Client: The target is a rhodanese domain-containing protein from Bdellovibrionales.

Target sequence: MILTVGLFQLESLALASAPHQFFDLRLQPMALPSARVQACLDRAQVVDSHFLMQHLENFKIGVYEPIILVCEDGRLSNSAALDLANKGYEQVYVVEGGTDGLLREADDFSSSGNIM

Starting antibody Fv, numbered sequentially along each chain: VH: DVQLQESGPSLVKPSQTLSLTCSVTGDLRYVNQLSWIRKFPGNRLEYMGYVFEDGNTNYNPSLKSRISITRDTSKNQYYLDLNSVTTEDTATYYCANLSLVYWGQGTLVTVSA VL: DIVLTQSPATLSVTPGNSVSLSCRASQSVDDDLHWYQQKSHESPRLLIKYADMKLSGIPSRFSGSGSGTDFTLSINSVETEDFGMYFCQQRDDDLFTFGGGTKLEIK

Backbone model:
């Protein structure tokens, strides 16, 4: 089972300074039309999904470290999360719906006016 | 956001080494690994290889004995060396990020006696 | 090695008509198949990743389909700016490979 996170969880992690790895696997990494979402993505490291495992090995990121993955719509990050889980990574999370989902969530929060 | 640009000689003699530089400017977060690709006369593309962020490389087997891709992270530059060239190495050479989304403009290199 | 075979090699079309370009892989690449456009004197431009995921800014007349070994790039109502070379590319192995290309030209 792949666990998911949303905008609230990403912002909470930043406020708490909680240790985690955050990887941006987008096909076309570019600036986003929401300053709030962009601030979250600025904390991510851009990595091509095809080379994610090599990156983890090169930087000795252990199987117990929390790892959060994001892409445009969730498809690439879900596939990558399954690959990591199969290799023994125990704390793998995906951003539900990718950056598209975060942008929708930010619009909903702006309409309700209730987060931060 | 990010710009890549190839530079180097446009004419190389057979048996010499073809040496090119790729300079990266702009938002460097989007270009942390680099590929070289070439286009032959007749519009055939060939992926030549890449250098990854840790300096490790992967080369097209057809070029493996002649190719070297290196980098200088302090200058944000990447280098292609292709040894022992022949006229069949005449092509337009491109650098691109590893995902092949951001490309340089390309540089034509002619190998001629 | 995975071989990508593109057909036809050349496709002549009158602007306004629709076309389909074929790419066949020698073995399954799942959906790890990508489409590039290259116009004269320009660098390749990525149009579609993972068979059907269109990049931002690519016109709606472009679409991709297929999985496994058979892939198609479709262009509805071709415009004069669409003429040029089209390449498929696979990334299922450590070494990326390109198809031989299809030249789209005015009839």

Consultant: Every structure and binding outcome here is a computational prediction, not an experimental measurement.

Client: Would heavy-chain R29S with light-chain Y50S bind more weakly than the starting design, or more strongly?

Consultant: More weakly, by prediction. Heavy-chain R29 in CDR-H1 forms a salt bridge with target D42, and light-chain Y50 in CDR-L2 rests against target L27 and L76. The short serines keep neither interaction, so either mutation could be responsible. The starting design stays.

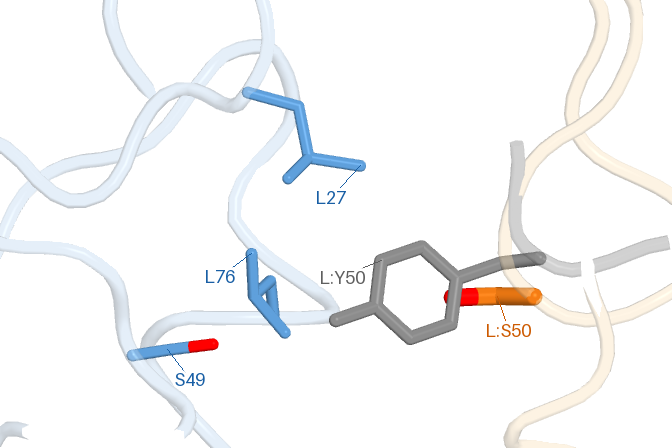
Light-chain Y50S near target L27, S49 and L76, with the old side chain gray, the new one orange and target residues blue. The close-ups each come from a single predicted structure, whose polar contacts are dashed; the text follows the consensus of the predictions, so the two can differ.

Client: Up, down or flat: binding after heavy-chain R29K/E53Y/N56Y and light-chain R91Y?

Consultant: Up, in the model. Heavy-chain K29 keeps the salt bridge and adds a hydrogen bond to the target L41 backbone. In CDR-H2, Y53 retains glutamate's hydrogen bond to target H55 while reaching Q45 and F59, and Y56 settles against target Q54, which asparagine only grazed. Light-chain Y91 trades a salt bridge with target D48 for packing against H50 and F51. Broad rings plausibly suit this aromatic surface, though no single mutation can be credited. This becomes the best design so far.

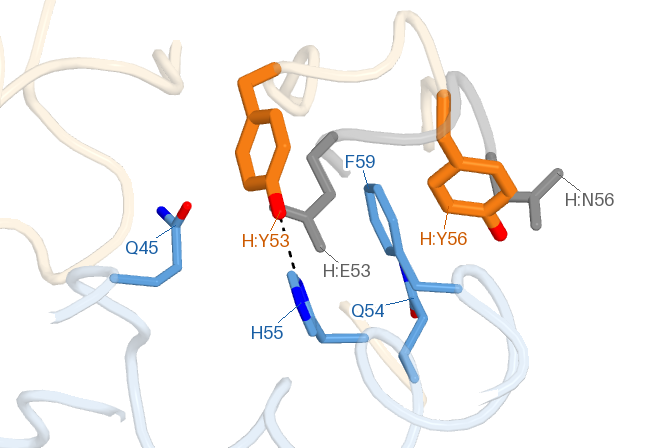
Heavy-chain E53Y/N56Y beside target Q45, Q54, H55 and F59.

Client: Is binding lost with heavy-chain Y50R?

Consultant: Yes, predicted binding declines. Arginine still lies against target F51, but heavy-chain Y53 loses its hydrogen bond to target H55. A tyrosine ring probably fits beside F51 better than a flexible, charged side chain.

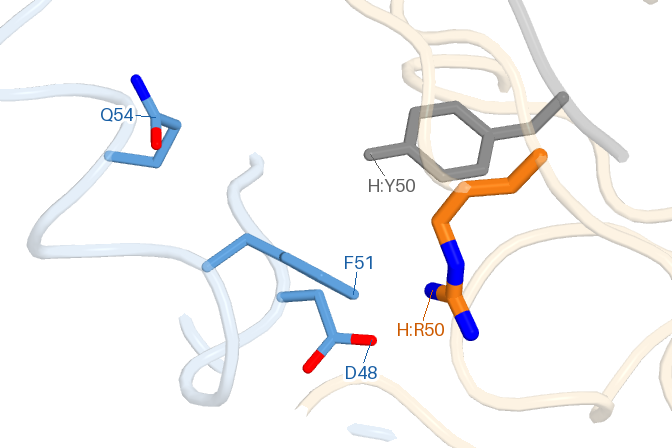
Heavy-chain Y50R with target D48, F51 and Q54.

Client: Is heavy-chain Q33D with light-chain D31N predicted to improve on the best design so far?

Consultant: Yes, an improvement, and both mutations carry forward. Neither position, in CDR-H1 and CDR-L1 respectively, touches the target steadily before or after, so the contacts don't explain the gain.

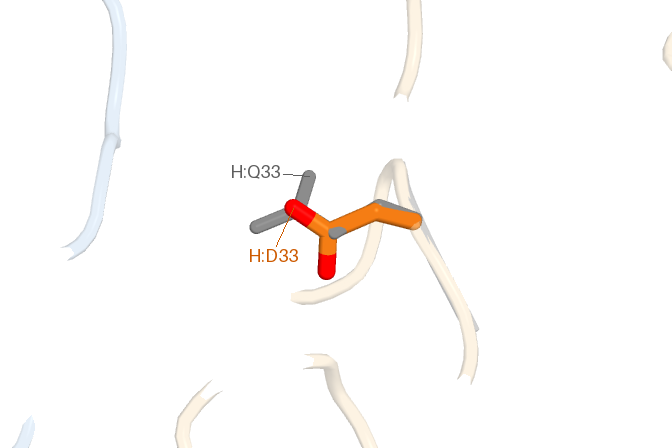
Heavy-chain Q33D, with no target residue close enough to draw.

Client: What's the binding outcome of heavy-chain Y50D with light-chain S56A?

Consultant: A large predicted reduction. Heavy-chain Y50 by now both touches target F51 and hydrogen-bonds to Q54. Aspartate hardly reaches F51, and heavy-chain L98 loses hold of it too. Light-chain A56 gains a backbone hydrogen bond to target Q28, so the missing ring is the likelier cause.

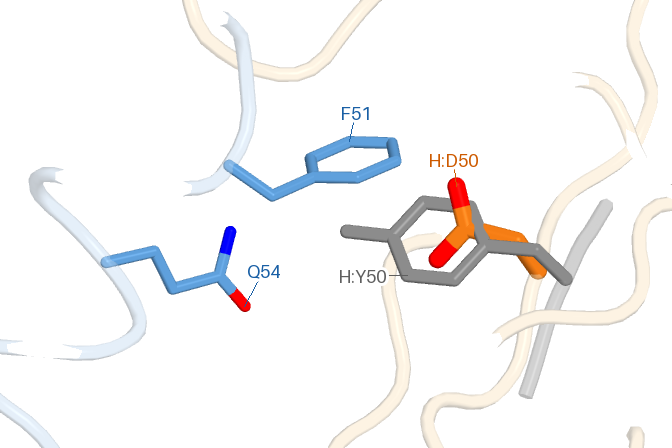
Heavy-chain Y50D with target F51 and Q54.

Client: Would heavy-chain N32P bind more weakly than the best design so far, or more strongly?

Consultant: More strongly, the prediction says. This CDR-H1 asparagine only brushes target Q45 and V46, whereas proline sits against V46. Its nonpolar ring suits valine and may also steady the loop. The mutation is kept.

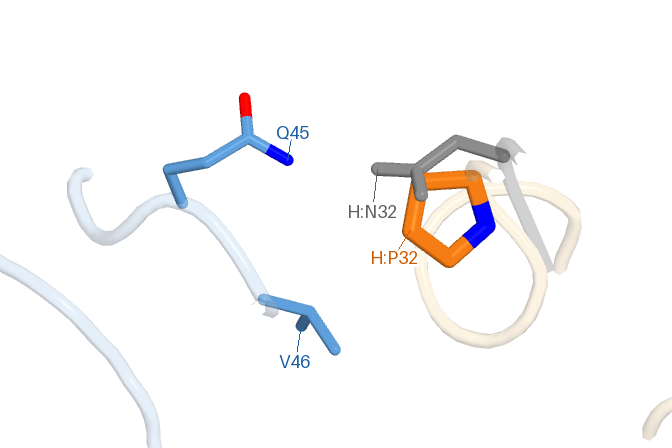
Heavy-chain N32P beside target Q45 and V46.

Client: Up, down or flat after heavy-chain K29R/Y30R/F52L/V101S?

Consultant: Predicted to be far down. R29 keeps the salt bridge to target D42 but not the L41 backbone bond. R30 bonds to the target P29 backbone, but gives up tyrosine's hydrogen bonds to A31 and Q38. Leucine barely reaches the patch F52 covers, target V47, F51, Q54 and H55. S101 gains a bond to the target L27 backbone, which apparently cannot offset the lost rings.

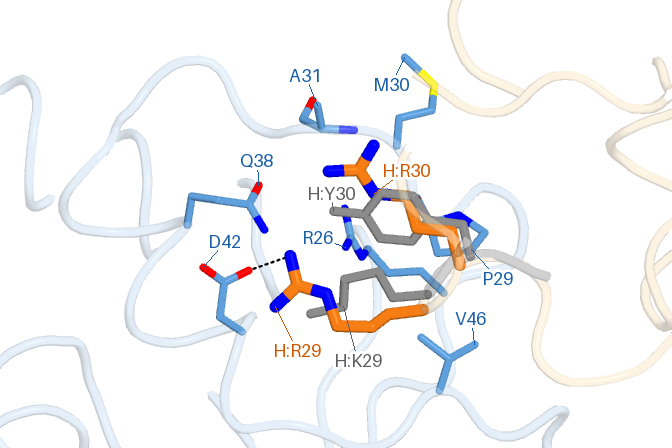
Heavy-chain K29R/Y30R near target P29, A31, Q38 and D42.

Client: Is binding lost with heavy-chain Y50A/Y56R/Y102L and light-chain Y91N?

Consultant: Yes, modelled binding falls sharply. Heavy-chain A50 and R56 and light-chain N91 make no lasting contact where tyrosines covered target H50, F51 and Q54. In CDR-H3, L102 touches target Q28 but cannot supply tyrosine's hydrogen bond to the P29 backbone. The whole pose shifts, so blame is hard to assign.

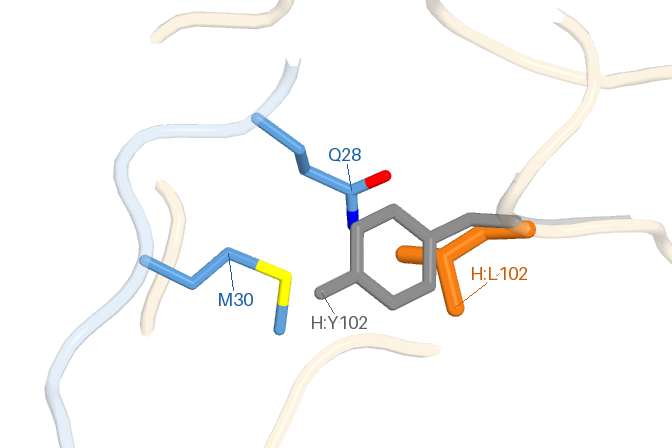
Heavy-chain Y102L near target Q28 and M30, with the old binder laid onto the new pose.

Client: Is heavy-chain Y30Q predicted to be an improvement?

Consultant: No, a step backward. Tyrosine lies along target P29, M30 and A31, hydrogen-bonding to the A31 backbone and to Q38. Glutamine keeps only the contact with P29 and M30, and heavy-chain Y102 loses its bond to P29. This suggests that polarity is not enough without tyrosine's shape and reach.

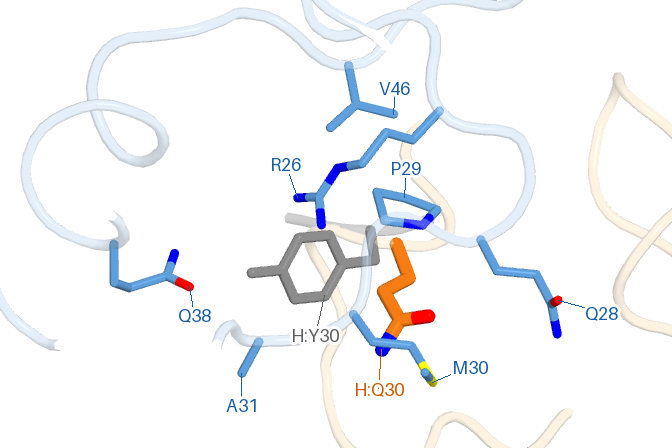
Heavy-chain Y30Q with target P29, M30, A31 and Q38.

Client: What's the outcome of heavy-chain Y30R/Y53E?

Consultant: A large reduction in computed binding. R30 again swaps tyrosine's hydrogen bonds for one to the target P29 backbone, and here brings positive charge near target R26, probably causing repulsion. E53 hydrogen-bonds to target Q45 and H55 and still touches F59, but covers less than the ring did, losing V47.

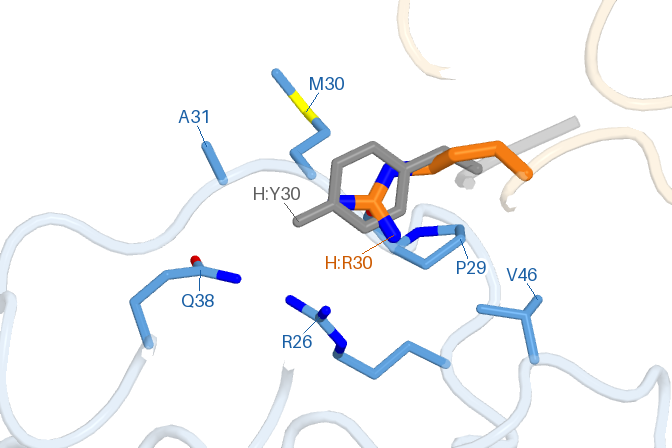
Heavy-chain Y30R near target R26, P29, M30 and Q38.

Client: Would light-chain D32E/Y50M/Y91K/F96P bind more weakly or more strongly?

Consultant: Much more weakly, by prediction. D32 in CDR-L1 hydrogen-bonds to target H50, while the longer glutamate loses that bond and approaches the like-charged target D83. Methionine keeps target L76 but drops tyrosine's contacts with L27, S49 and H50. In CDR-L3, K91 and P96 still touch the target, though heavy-chain F52 slips off target V47 and F51. Several of these losses may contribute.

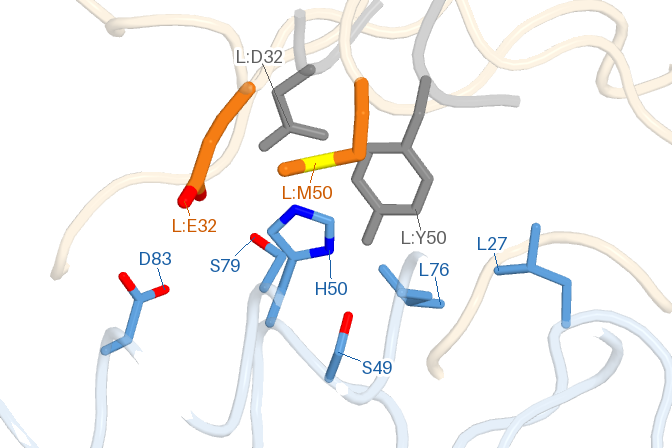
Light-chain D32E/Y50M among target L27, S49, H50, L76 and D83.

Client: Up, down or flat after heavy-chain Y102F with light-chain K49I?

Consultant: Steeply down, in the model. Both keep nonpolar contact but lose a polar interaction. Heavy-chain F102 lacks the hydroxyl that bonds to the target P29 backbone. Light-chain I49, a framework residue, still meets target L27 but cannot form lysine's salt bridge with D48. This step doesn't separate their costs.

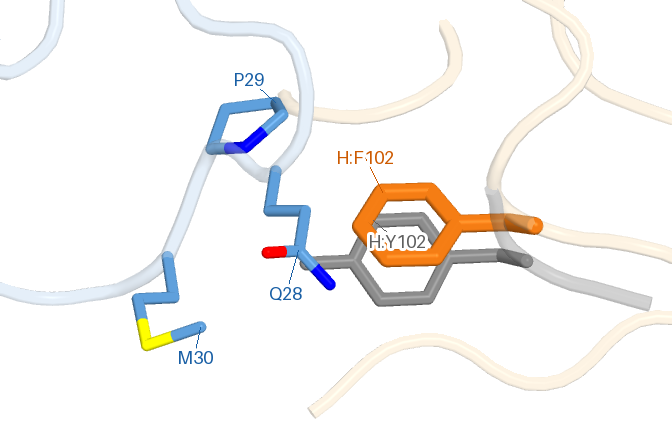
Heavy-chain Y102F with target Q28, P29 and M30.

Client: Is binding lost with heavy-chain Y30G/Y56W and light-chain D32Y/S56R?

Consultant: Yes, a large decline is predicted. Glycine gives up all of heavy-chain Y30's contacts, and W56 only skims target Q54 and N58. Light-chain Y32 loses aspartate's hydrogen bond to target H50, while light-chain R56 gains a backbone bond to target Q28. Heavy-chain K29 also loses its salt bridge. Bigger rings do not necessarily make more contact.

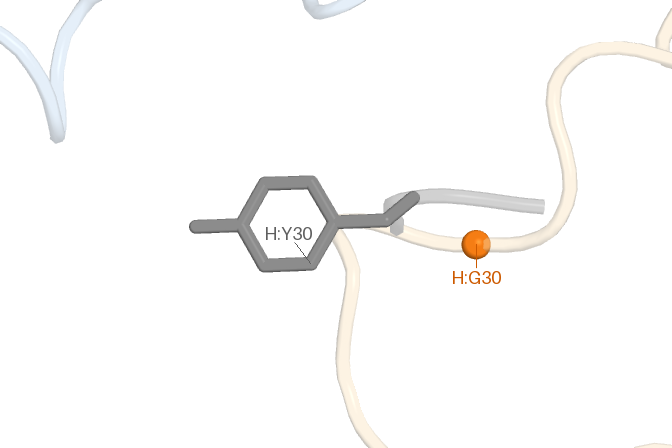
Heavy-chain Y30G, with the old binder laid onto the new pose and no target residue close enough to draw.

Client: Is heavy-chain K29Y with light-chain M53E predicted to be an improvement?

Consultant: No, a big step backward. Heavy-chain Y29 bonds to target D24 and R26 instead of L41 and D42, and neighboring Y30 loses target M30 and A31. Light-chain M53 lies against target L27 and R75, but glutamate holds neither, despite arginine's opposite charge. That spot seems to prefer a nonpolar side chain.

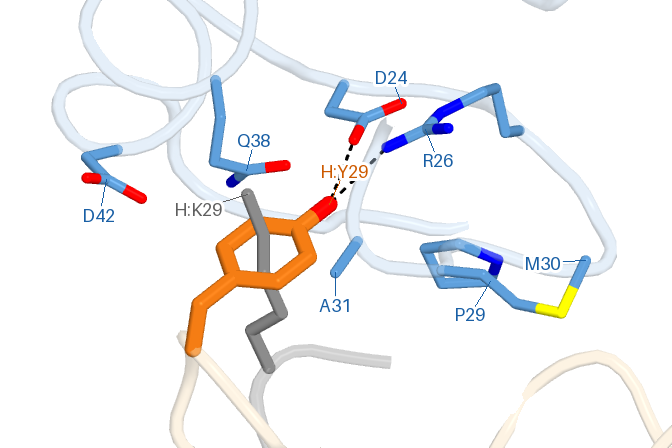
Heavy-chain K29Y near target D24, R26 and D42, with the old binder laid onto the new pose.

Client: What's the outcome of heavy-chain Y56P?

Consultant: A predicted reduction. Proline loses tyrosine's contact with target Q54, while heavy-chain F52 and Y53 both come away from target V47. Its constrained backbone may disturb CDR-H2 beyond the loss of the aromatic ring.

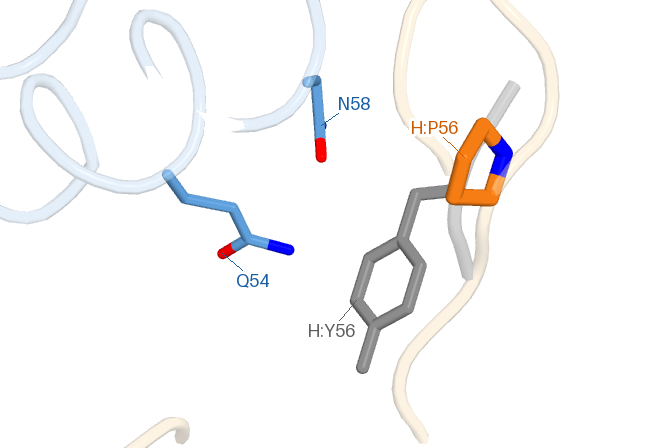
Heavy-chain Y56P near target Q54 and N58.

Client: Would heavy-chain Y30M with light-chain D32T bind more weakly or more strongly?

Consultant: Far more weakly, the model suggests. Methionine lies along target P29 and M30 but, like glutamine, misses the hydrogen bonds to A31 and Q38. Threonine hardly reaches target H50, and light-chain Y50 loses that contact too. Both lost sets of hydrogen bonds plausibly matter.

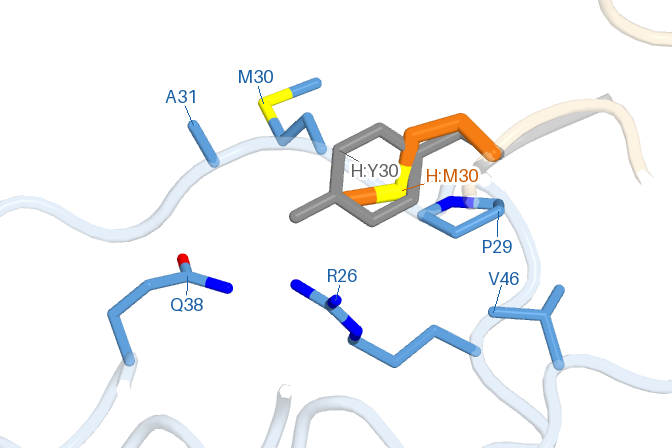
Heavy-chain Y30M with target P29, M30, A31 and Q38.

Client: Up, down or flat after heavy-chain K29G/L98I/Y102F and light-chain Y50A?

Consultant: Far down, as computed. Heavy-chain G29 and light-chain A50 are too small to keep their predecessors' contacts, including those to target D42, L27 and L76. Heavy-chain F102 again lacks the bond to target P29, while I98 touches target F51 as leucine did. The two truncations are likely culprits, though neither is isolated.

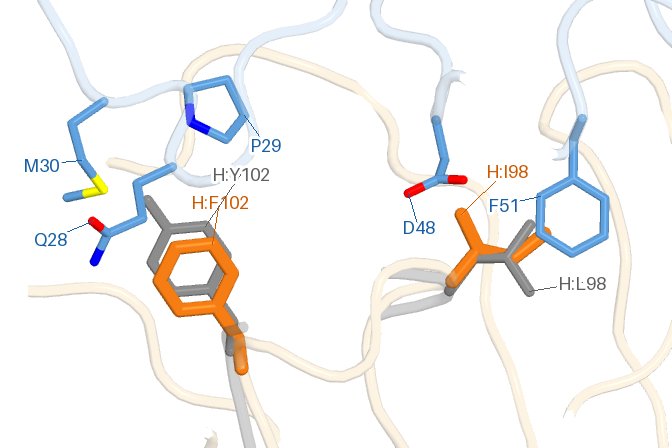
Heavy-chain L98I/Y102F with target Q28, P29, M30 and F51.

Client: Is binding lost with heavy-chain S99N?

Consultant: Yes, predicted binding declines. In CDR-H3, asparagine keeps serine's contact with target D48 and adds a hydrogen bond to the L27 backbone. The contacts don't explain the drop, but they show that an extra hydrogen bond need not help.

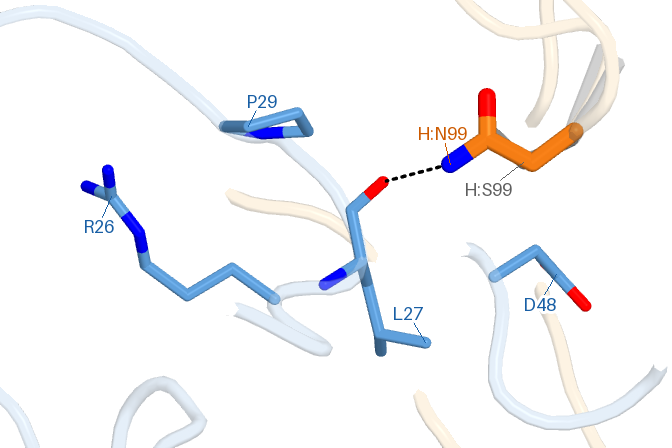
Heavy-chain S99N near target L27 and D48.

Client: Which design is best overall?

Consultant: The one carrying heavy-chain R29K/N32P/Q33D/E53Y/N56Y and light-chain D31N/R91Y. It is predicted to bind far better than the starting design, with a confidently modelled interface.

Final sequence: VH: DVQLQESGPSLVKPSQTLSLTCSVTGDLKYVPDLSWIRKFPGNRLEYMGYVFYDGYTNYNPSLKSRISITRDTSKNQYYLDLNSVTTEDTATYYCANLSLVYWGQGTLVTVSA VL: DIVLTQSPATLSVTPGNSVSLSCRASQSVDNDLHWYQQKSHESPRLLIKYADMKLSGIPSRFSGSGSGTDFTLSINSVETEDFGMYFCQQYDDDLFTFGGGTKLEIK

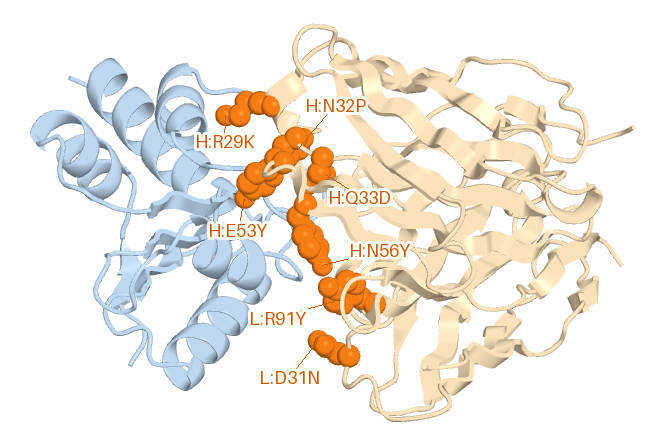
The final complex, with the target pale blue, the binder pale orange and side chains that differ from the start as orange spheres.

Client: What does this target want from a binder?

Consultant: The predictions favor aromatic cover over target H50, F51, Q54, H55 and F59, supplied by heavy-chain Y50, F52, Y53 and Y56 and light-chain Y91 and F96. They favor a compact, nonpolar proline at heavy-chain 32 against target V46, and light-chain Y50 and M53 around target L27, R75 and L76.

They also favor precisely placed polar groups: the hydroxyls of heavy-chain Y30 and Y102 along the target loop from P29 to A31, lysines at heavy-chain 29 and light-chain 49 facing target D42 and D48, and light-chain D32 beside target H50. The evidence is most direct for heavy-chain Y30, P32, Y50, Y56 and S99, each varied alone. The rest comes from combined mutations.

The predictions argue against replacing the contact tyrosines, putting proline at heavy-chain 56 or asparagine at heavy-chain 99, and placing positive charge near target R26 or negative charge near target D83.